The target is the IMS import disulfide relay-system CHCH-CHCH-like Cx9C domain-containing protein from Triparma, possibly a single domain of it.

Target sequence: MSSISSDSLWAFVKISRVTCSDQNLSFLKCKNESEDPSSCLSQGSAVTNCYDRKYAELIASPCAPAFSAYEKCVTDKRGIYRECRDLQDKLMECAKENKVL

Starting binder sequence: MKKFFKLVKKLLKKIGNEQLKQKFDFVSEAIERSKSEDIEEIQPLVLILVSLLDKLESEIKSNDEFSEEIKKLFKEAKKYRDELIKKLIKSFNN

Predicted complex (target, then binder):
Amino acid sequence: MSSISSDSLWAFVKISRVTCSDQNLSFLKCKNESEDPSSCLSQGSAVTNCYDRKYAELIASPCAPAFSAYEKCVTDKRGIYRECRDLQDKLMECAKENKVL
Amino acid sequence: MKKFFKLVKKLLKKIGNEQLKQKFDFVSEAIERSKSEDIEEIQPLVLILVSLLDKLESEIKSNDEFSEEIKKLFKEAKKYRDELIKKLIKSFNN
Repeated sequence: MSSISSDSLWAFVKISRVTCSDQNLSFLKCKNESEDPSSCLSQGSAVTNCYDRKYAELIASPCAPAFSAYEKCVTDKRGIYRECRDLQDKLMECAKENKVL
Repeated sequence: MKKFFKLVKKLLKKIGNEQLKQKFDFVSEAIERSKSEDIEEIQPLVLILVSLLDKLESEIKSNDEFSEEIKKLFKEAKKYRDELIKKLIKSFNN
């Protein structure tokens, strides 16, 4: 994990939920079907690798300013994300247009 | 969830795995700062948490020298992890 802040990680949650949904589901199904933690370690690593890859893609993309604006809003509103919904919508649309999603 | 985080931090301190402890502290802080009690909303953070607990369980099982106290404490953490998994599976199917 790079030195991403907890607010930045929280702001990234919605993107990671969508863009890494296949990895998330695969890991969750593996955990539901197996009691042996070693049998799902690769699926767990796939989840965190996907999150790291997509975060790097986002901050290197034209959407970095939109992410920074959303992150700042979430930080300023102390996690009251309803007041940041317009910025979140703009971020998600930018991410879709730039194939981060 | 605060009691669960305290339990796991106690376990990680007793085991002495600083890398795993740092990752756990980071994700638990992100969950606490989200101020969300809805695990569906914070699903990506919960999945990181489950992944870390899998690595912790693997380490405990691979080393027979760990005390029975550590094994008992992890048994409680394991129950909570299993409950989180079940809740996420139920919500995903709906």

All structures and binding outcomes described here are computed predictions, not experimental measurements.

## Mutant 1: L45->V and D54->S

In binder helix 3, L45 packs against target L9 and V13, while D54 lies against target P37 and forms a salt bridge with K31. The mutant is inferior by the score to the starting design, which remains the reference. V45 only grazes V13, and S54 replaces the salt bridge with a hydrogen bond to K31. Reduced hydrophobic packing or the lost charge pair could be responsible.

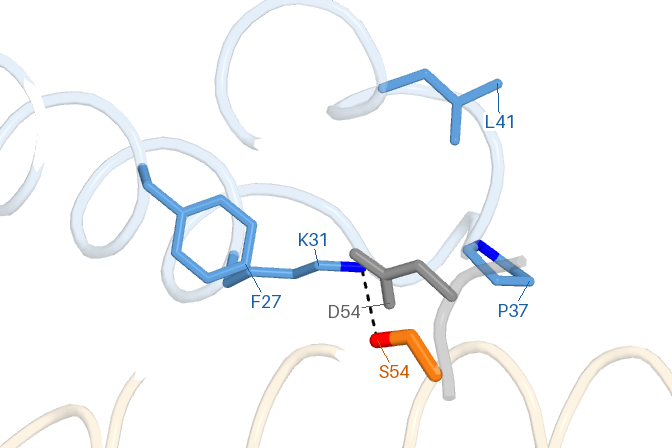
D54->S near target F27, K31, P37 and L41, with the old side chain in gray, the new one in orange and target residues in blue. Dashes in these pictures mark polar contacts in a single prediction; the text counts only contacts that most of the models share.

## Mutant 2: E41->A

Binder E41, in helix 3, brushes target W10, V13 and R17. With alanine here the score is essentially unchanged, and the reference stands. A41 still lightly touches V13 and R17, so the glutamate probably contributes little.

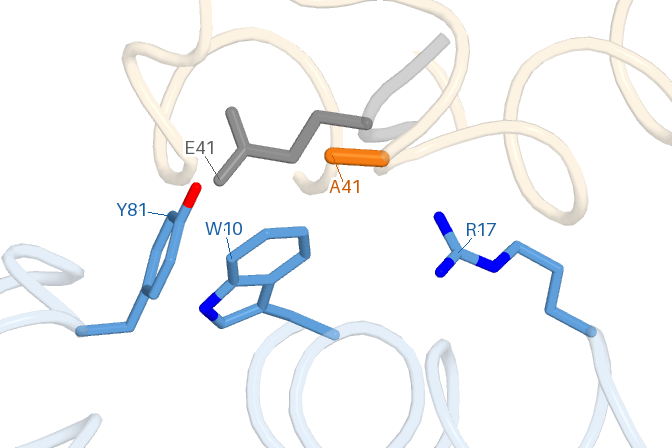
E41->A with target W10, R17 and Y81.

## Mutant 3: K61->R

Further along binder helix 3, K61 makes marginal contact with target P37. The modelled interaction stays about as strong, and the change is not kept. R61 packs on P37 and forms a salt bridge with target D36, but a charge pair at the edge of the interface may gain little over contact with water.

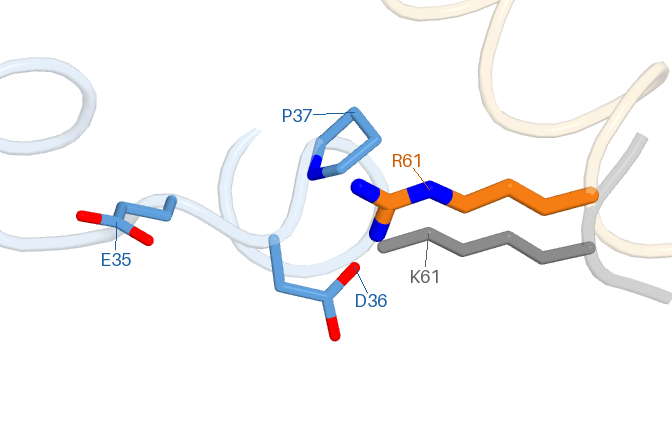
K61->R with target E35, D36 and P37.

## Mutant 4: L52->Y

Binder L52, also in helix 3, has no persistent contact with the target. The modelled interaction gets stronger, and this mutant becomes the reference. Y52 packs on target T48, as binder I48 now does too. Binder L45 gains contact with target W10, and binder S51 hydrogen-bonds to the backbone of target G44, although some packing elsewhere is lost. The larger ring may help by extending the contact surface and adjusting how the helix sits.

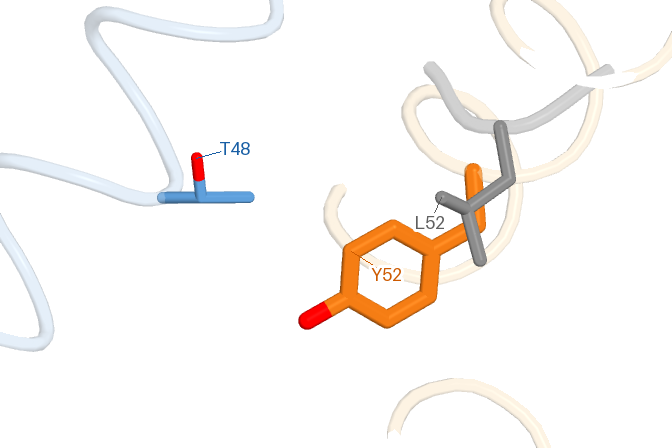
L52->Y with target T48.

## Mutant 5: R33->M

R33, in binder helix 2, forms a salt bridge with target D7. The mutant scores level with the reference and is set aside. M33 packs against target S6, D7 and R78, which plausibly compensates for the lost charge pair.

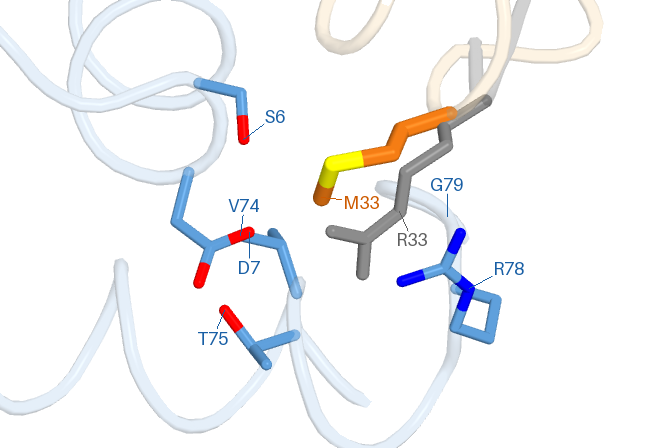
R33->M with target S6, D7, V74, T75, R78 and G79.

## Mutant 6: E29->D and L45->Y

E29, in binder helix 2, packs on and hydrogen-bonds to target S6, and binder L45 rests on target L9, W10 and V13. Together the changes weaken the modelled interaction, so neither is kept. The shorter D29 has no lasting target contact. Y45 touches the same residues as leucine and hydrogen-bonds to their backbone, but binder Y52 leaves target T48. Either the missing S6 contact or the bulk of the ring could account for the result.

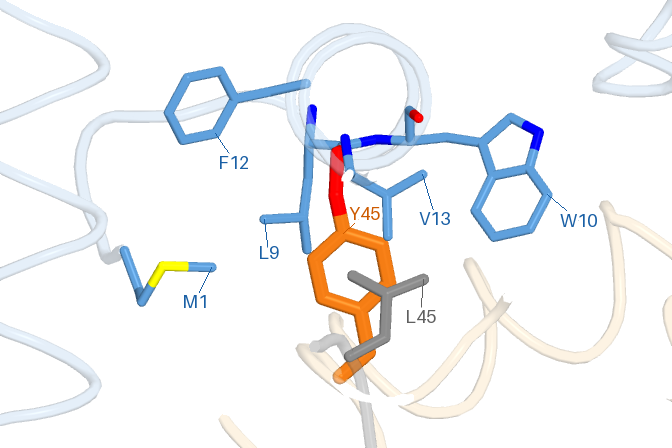
L45->Y with target M1, L9, W10, F12 and V13.

## Mutant 7: L45->Q

Here only binder L45 changes, on the patch formed by target L9, W10 and V13. By the score the mutant is inferior, and leucine stays. Q45 retains W10 and V13 but loses L9. A polar amide probably suits this hydrophobic surface poorly, since it gives up water without finding a hydrogen-bond partner.

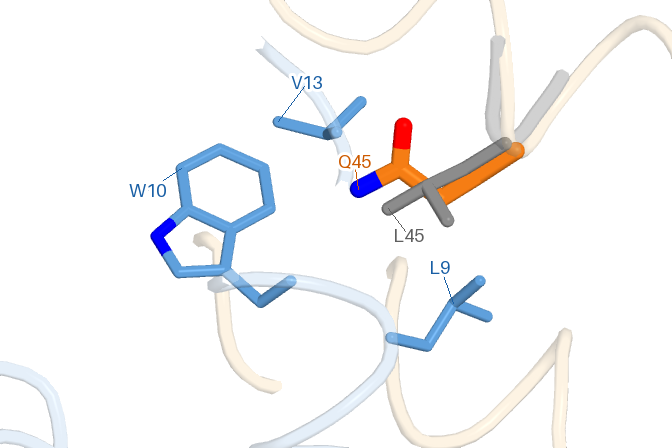
L45->Q with target L9, W10 and V13.

## Mutant 8: E29->P and R33->K

In binder helix 2, E29 hydrogen-bonds to target S6 and R33 pairs with target D7. The modelled interaction gets weaker, leaving the reference in place. K33 preserves the salt bridge, whereas P29 only skims S6, and binder Y52 loses target T48. Proline lacks a backbone amide hydrogen and may distort the helix, though its effect cannot be separated from that of the lysine.

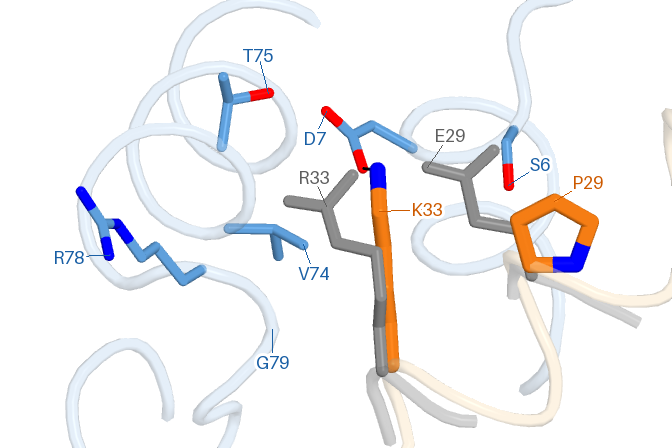
R33->K and E29->P with target S6, D7, V74, T75, R78 and G79.

## Mutant 9: L47->M and I89->Q

L47, in binder helix 3, packs on target N24 and F27, and I89, in binder helix 4, on target L28 and N32. This pair is inferior by the score and is dropped. M47 keeps the leucine's contacts and adds L28, while Q89 is only loosely in touch with L28, K31 and N32. Lost hydrophobic packing at position 89 is a plausible cause, but neither change is tested alone.

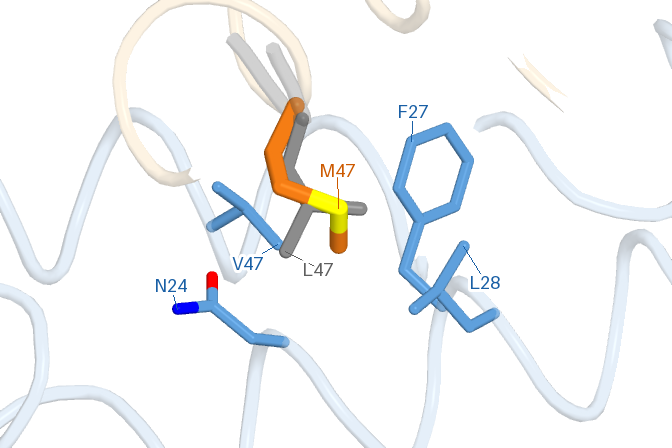
L47->M with target N24, F27, L28 and V47.

## Mutant 10: F26->K and R33->M

F26, in binder helix 2, lies against S3 and S5 near the target's N terminus, and binder R33 forms its salt bridge with target D7. The mutant is superior by the score, and both changes pass into a new reference. K26 lightly touches target S2, S3, I4, S6 and L9, and M33 packs on S6 and D7. Between them, binder A30 gains packing on target L9 and W10.

A flexible lysine may suit this serine-rich segment better than an aromatic ring, allowing helix 2 to settle closer. Because R33->M alone is neutral, the gain appears to need F26->K, either by itself or in combination.

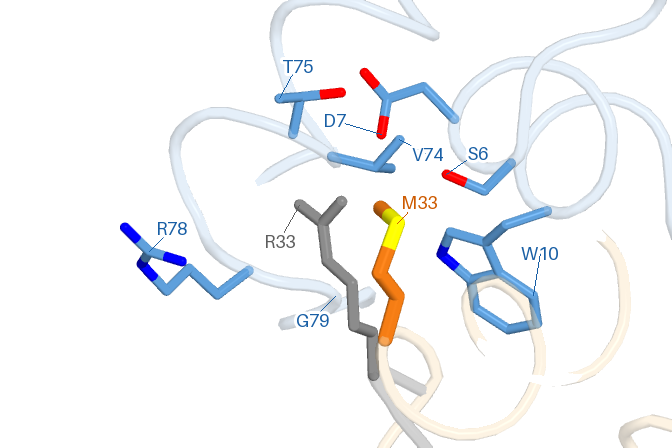
R33->M with target S6, D7, W10, V74, T75, R78 and G79.

## Mutant 11: L45->W

Binder L45 again starts in contact with target L9, W10 and V13. With tryptophan the modelled interaction is weaker, and the reference is retained. W45 reaches target M1 and F12 and keeps L9 and V13, but loses W10. The contacts of binder S51 with target G44, Y52 with T48 and F92 with L28 also disappear. As valine, tyrosine and glutamine likewise occur in inferior mutants, the site seems to prefer leucine's size and shape as well as its hydrophobicity.

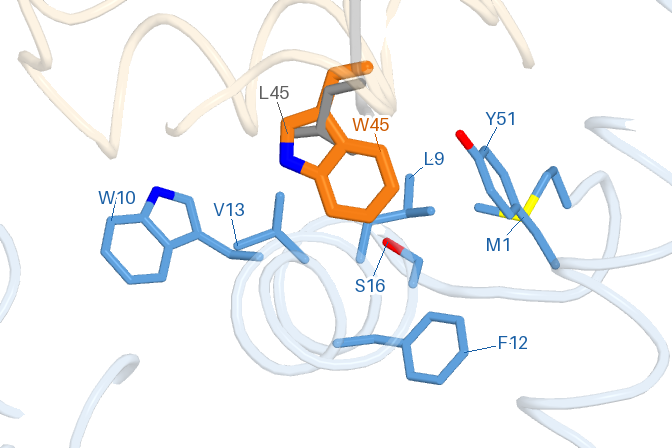
L45->W with target M1, L9, W10, F12, V13, S16 and Y51.

## Mutant 12: V27->I

V27, in binder helix 2, sits just within reach of target L9. The score shows no clear difference, so valine stays. I27 touches L9 just as lightly, suggesting that the extra carbon fills no useful space, and binder A30 loses contact with target W10.

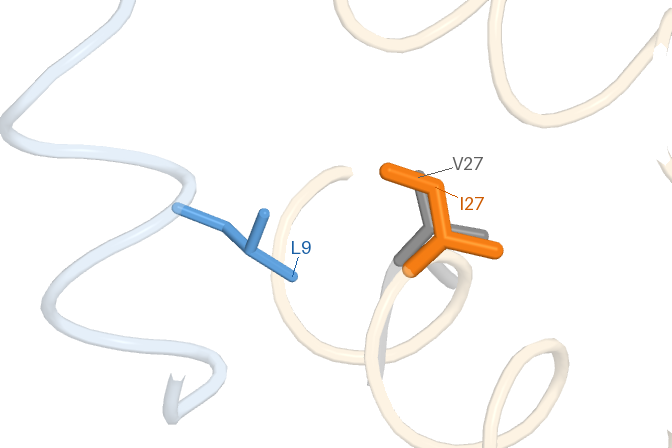
V27->I with target L9.

## Mutant 13: A30->E

A30, in binder helix 2, packs against target S6, L9 and W10. The modelled interaction gets much weaker, and the change is discarded. E30 still packs on S6 and L9 and hydrogen-bonds to the backbone of target D7 and W10, but its packing on W10 is gone, as is that of binder L45 on L9. A long, charged side chain is probably costly in this tight, partly hydrophobic site beside the acidic D7.

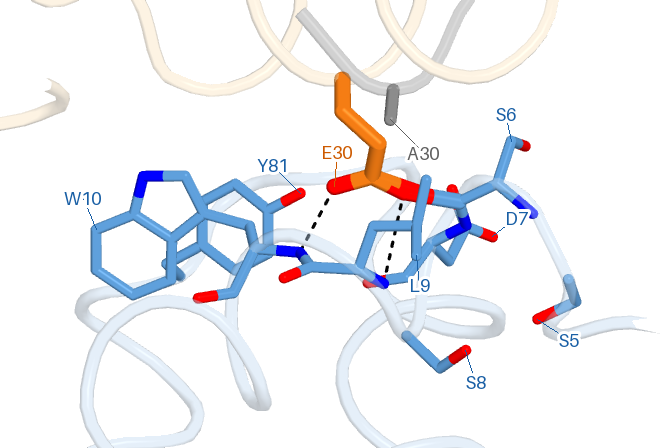
A30->E with target S5, S6, D7, S8, L9, W10 and Y81.

## Mutant 14: E29->L

Binder E29 touches target S6 through both packing and a hydrogen bond. The leucine mutant is comparable by the score and does not replace the reference. L29 keeps the packing, and the backbone of binder K26 now hydrogen-bonds to S6. The glutamate's own hydrogen bond therefore looks dispensable.

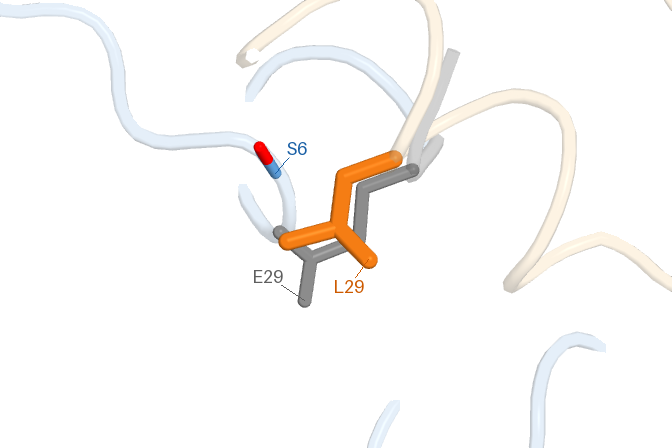
E29->L with target S6.

## Mutant 15: I85->A

I85, in binder helix 4, packs on target K31. Shortening it leaves the modelled interaction much the same, and the reference is unchanged. A85 hardly reaches K31, but binder I89 shifts from target L28 to K31, and binder L47 picks up L28. These neighbours may make up for the missing bulk.

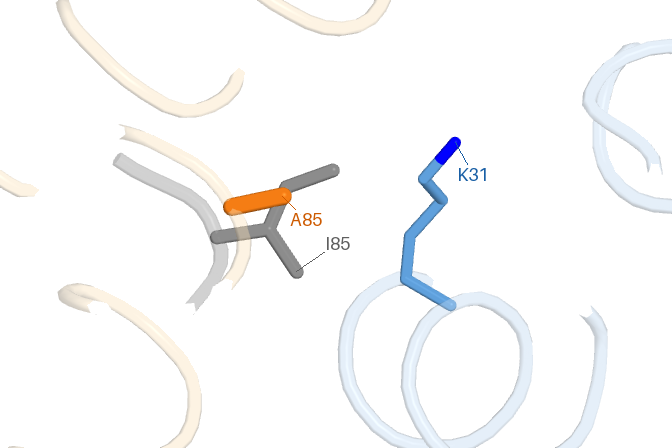
I85->A with target K31.

## Mutant 16: S58->I

S58, in binder helix 3, makes only glancing contact with target L41. The modelled interaction gets stronger, and the mutant takes over as the reference. I58 packs on target P37, S38 and L41, probably covering a largely nonpolar patch that serine leaves open. Binder P44 and L45 also gain contact with target Y51. The contacts of binder S51 with target G44, Y52 with T48 and F92 with L28 are lost, so these are apparently not essential.

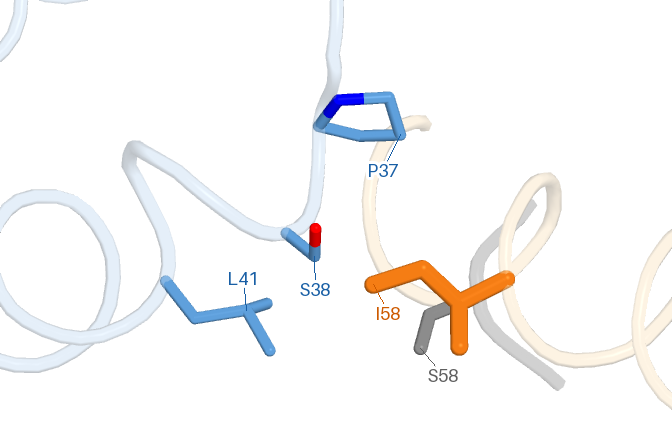
S58->I with target P37, S38 and L41.

## Mutant 17: D64->P

D64 lies in a binder loop and has no sustained contact with the target. The two designs are about equal by the score, and aspartate is retained. P64 also stays clear of the target, and the loop appears to tolerate its rigidity.

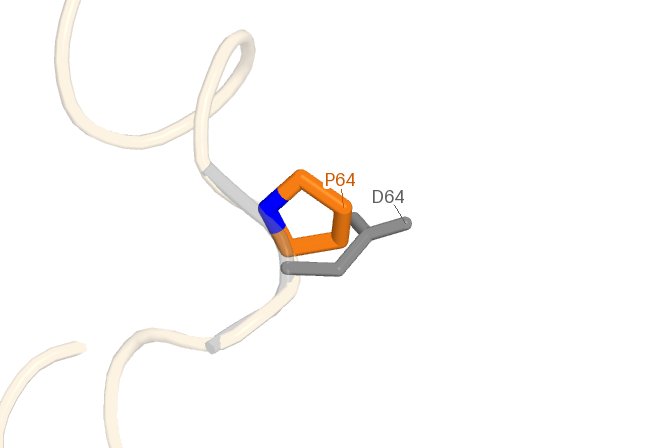
D64->P, with no target residue near enough to be drawn.

## Mutant 18: A30->Q and L47->E

Binder A30 packs on target S6, L9 and W10, and binder L47 on target N24, F27 and L28. The mutant is inferior by the score and is not adopted. The binder shifts on the target, with Q30 hydrogen-bonding to target S6 and D7 and E47 to target Y51. Binder K26 loses its hydrogen bond to target S2, and binder E29 and M33 no longer pack on S6. The new polar contacts probably fail to repay the lost hydrophobic packing, though the share of each change is unknown.

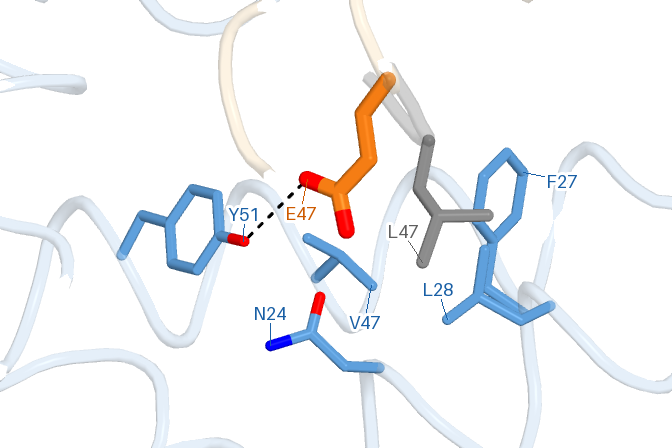
L47->E with target N24, F27, L28, V47 and Y51.

## Final design and target preferences

The best design overall is mutant 16, which carries L52->Y, F26->K, R33->M and S58->I. It is far superior to the starting design by the score, and its interface is predicted with confidence.

Final binder sequence: MKKFFKLVKKLLKKIGNEQLKQKFDKVSEAIEMSKSEDIEEIQPLVLILVSYLDKLEIEIKSNDEFSEEIKKLFKEAKKYRDELIKKLIKSFNN

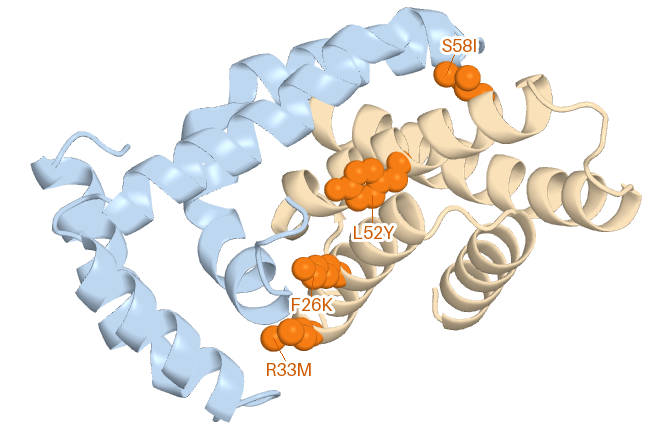
The final complex, with the target in pale blue, the binder in pale orange and side chains that differ from the start as orange spheres.

The predictions favor closely fitted nonpolar side chains on binder helices 2 and 3. Target L9, W10 and V13 are best met by a small alanine at binder position 30 and a leucine at 45, while target P37, S38 and L41 favor isoleucine over serine at 58. Binder P44, L47 and I48 cover the middle of the interface, including target F27 and Y51, and I89 rests on target L28. Tyrosine is preferred to leucine at 52, although its contact with target T48 does not persist. Near the target's N terminus, the favored pair is binder K26 with M33.

The predictions argue most strongly against glutamate at binder position 30, and also against polar or oversized residues at 45. Mutants with polar residues at 47 or 89, aspartate or proline at 29, or no salt bridge from binder D54 to target K31 are also disfavored, though each carries a second change. Binder positions 27, 41, 61, 64 and 85 tolerate the substitutions tried, and extra hydrogen bonds or peripheral salt bridges do not by themselves predict stronger binding.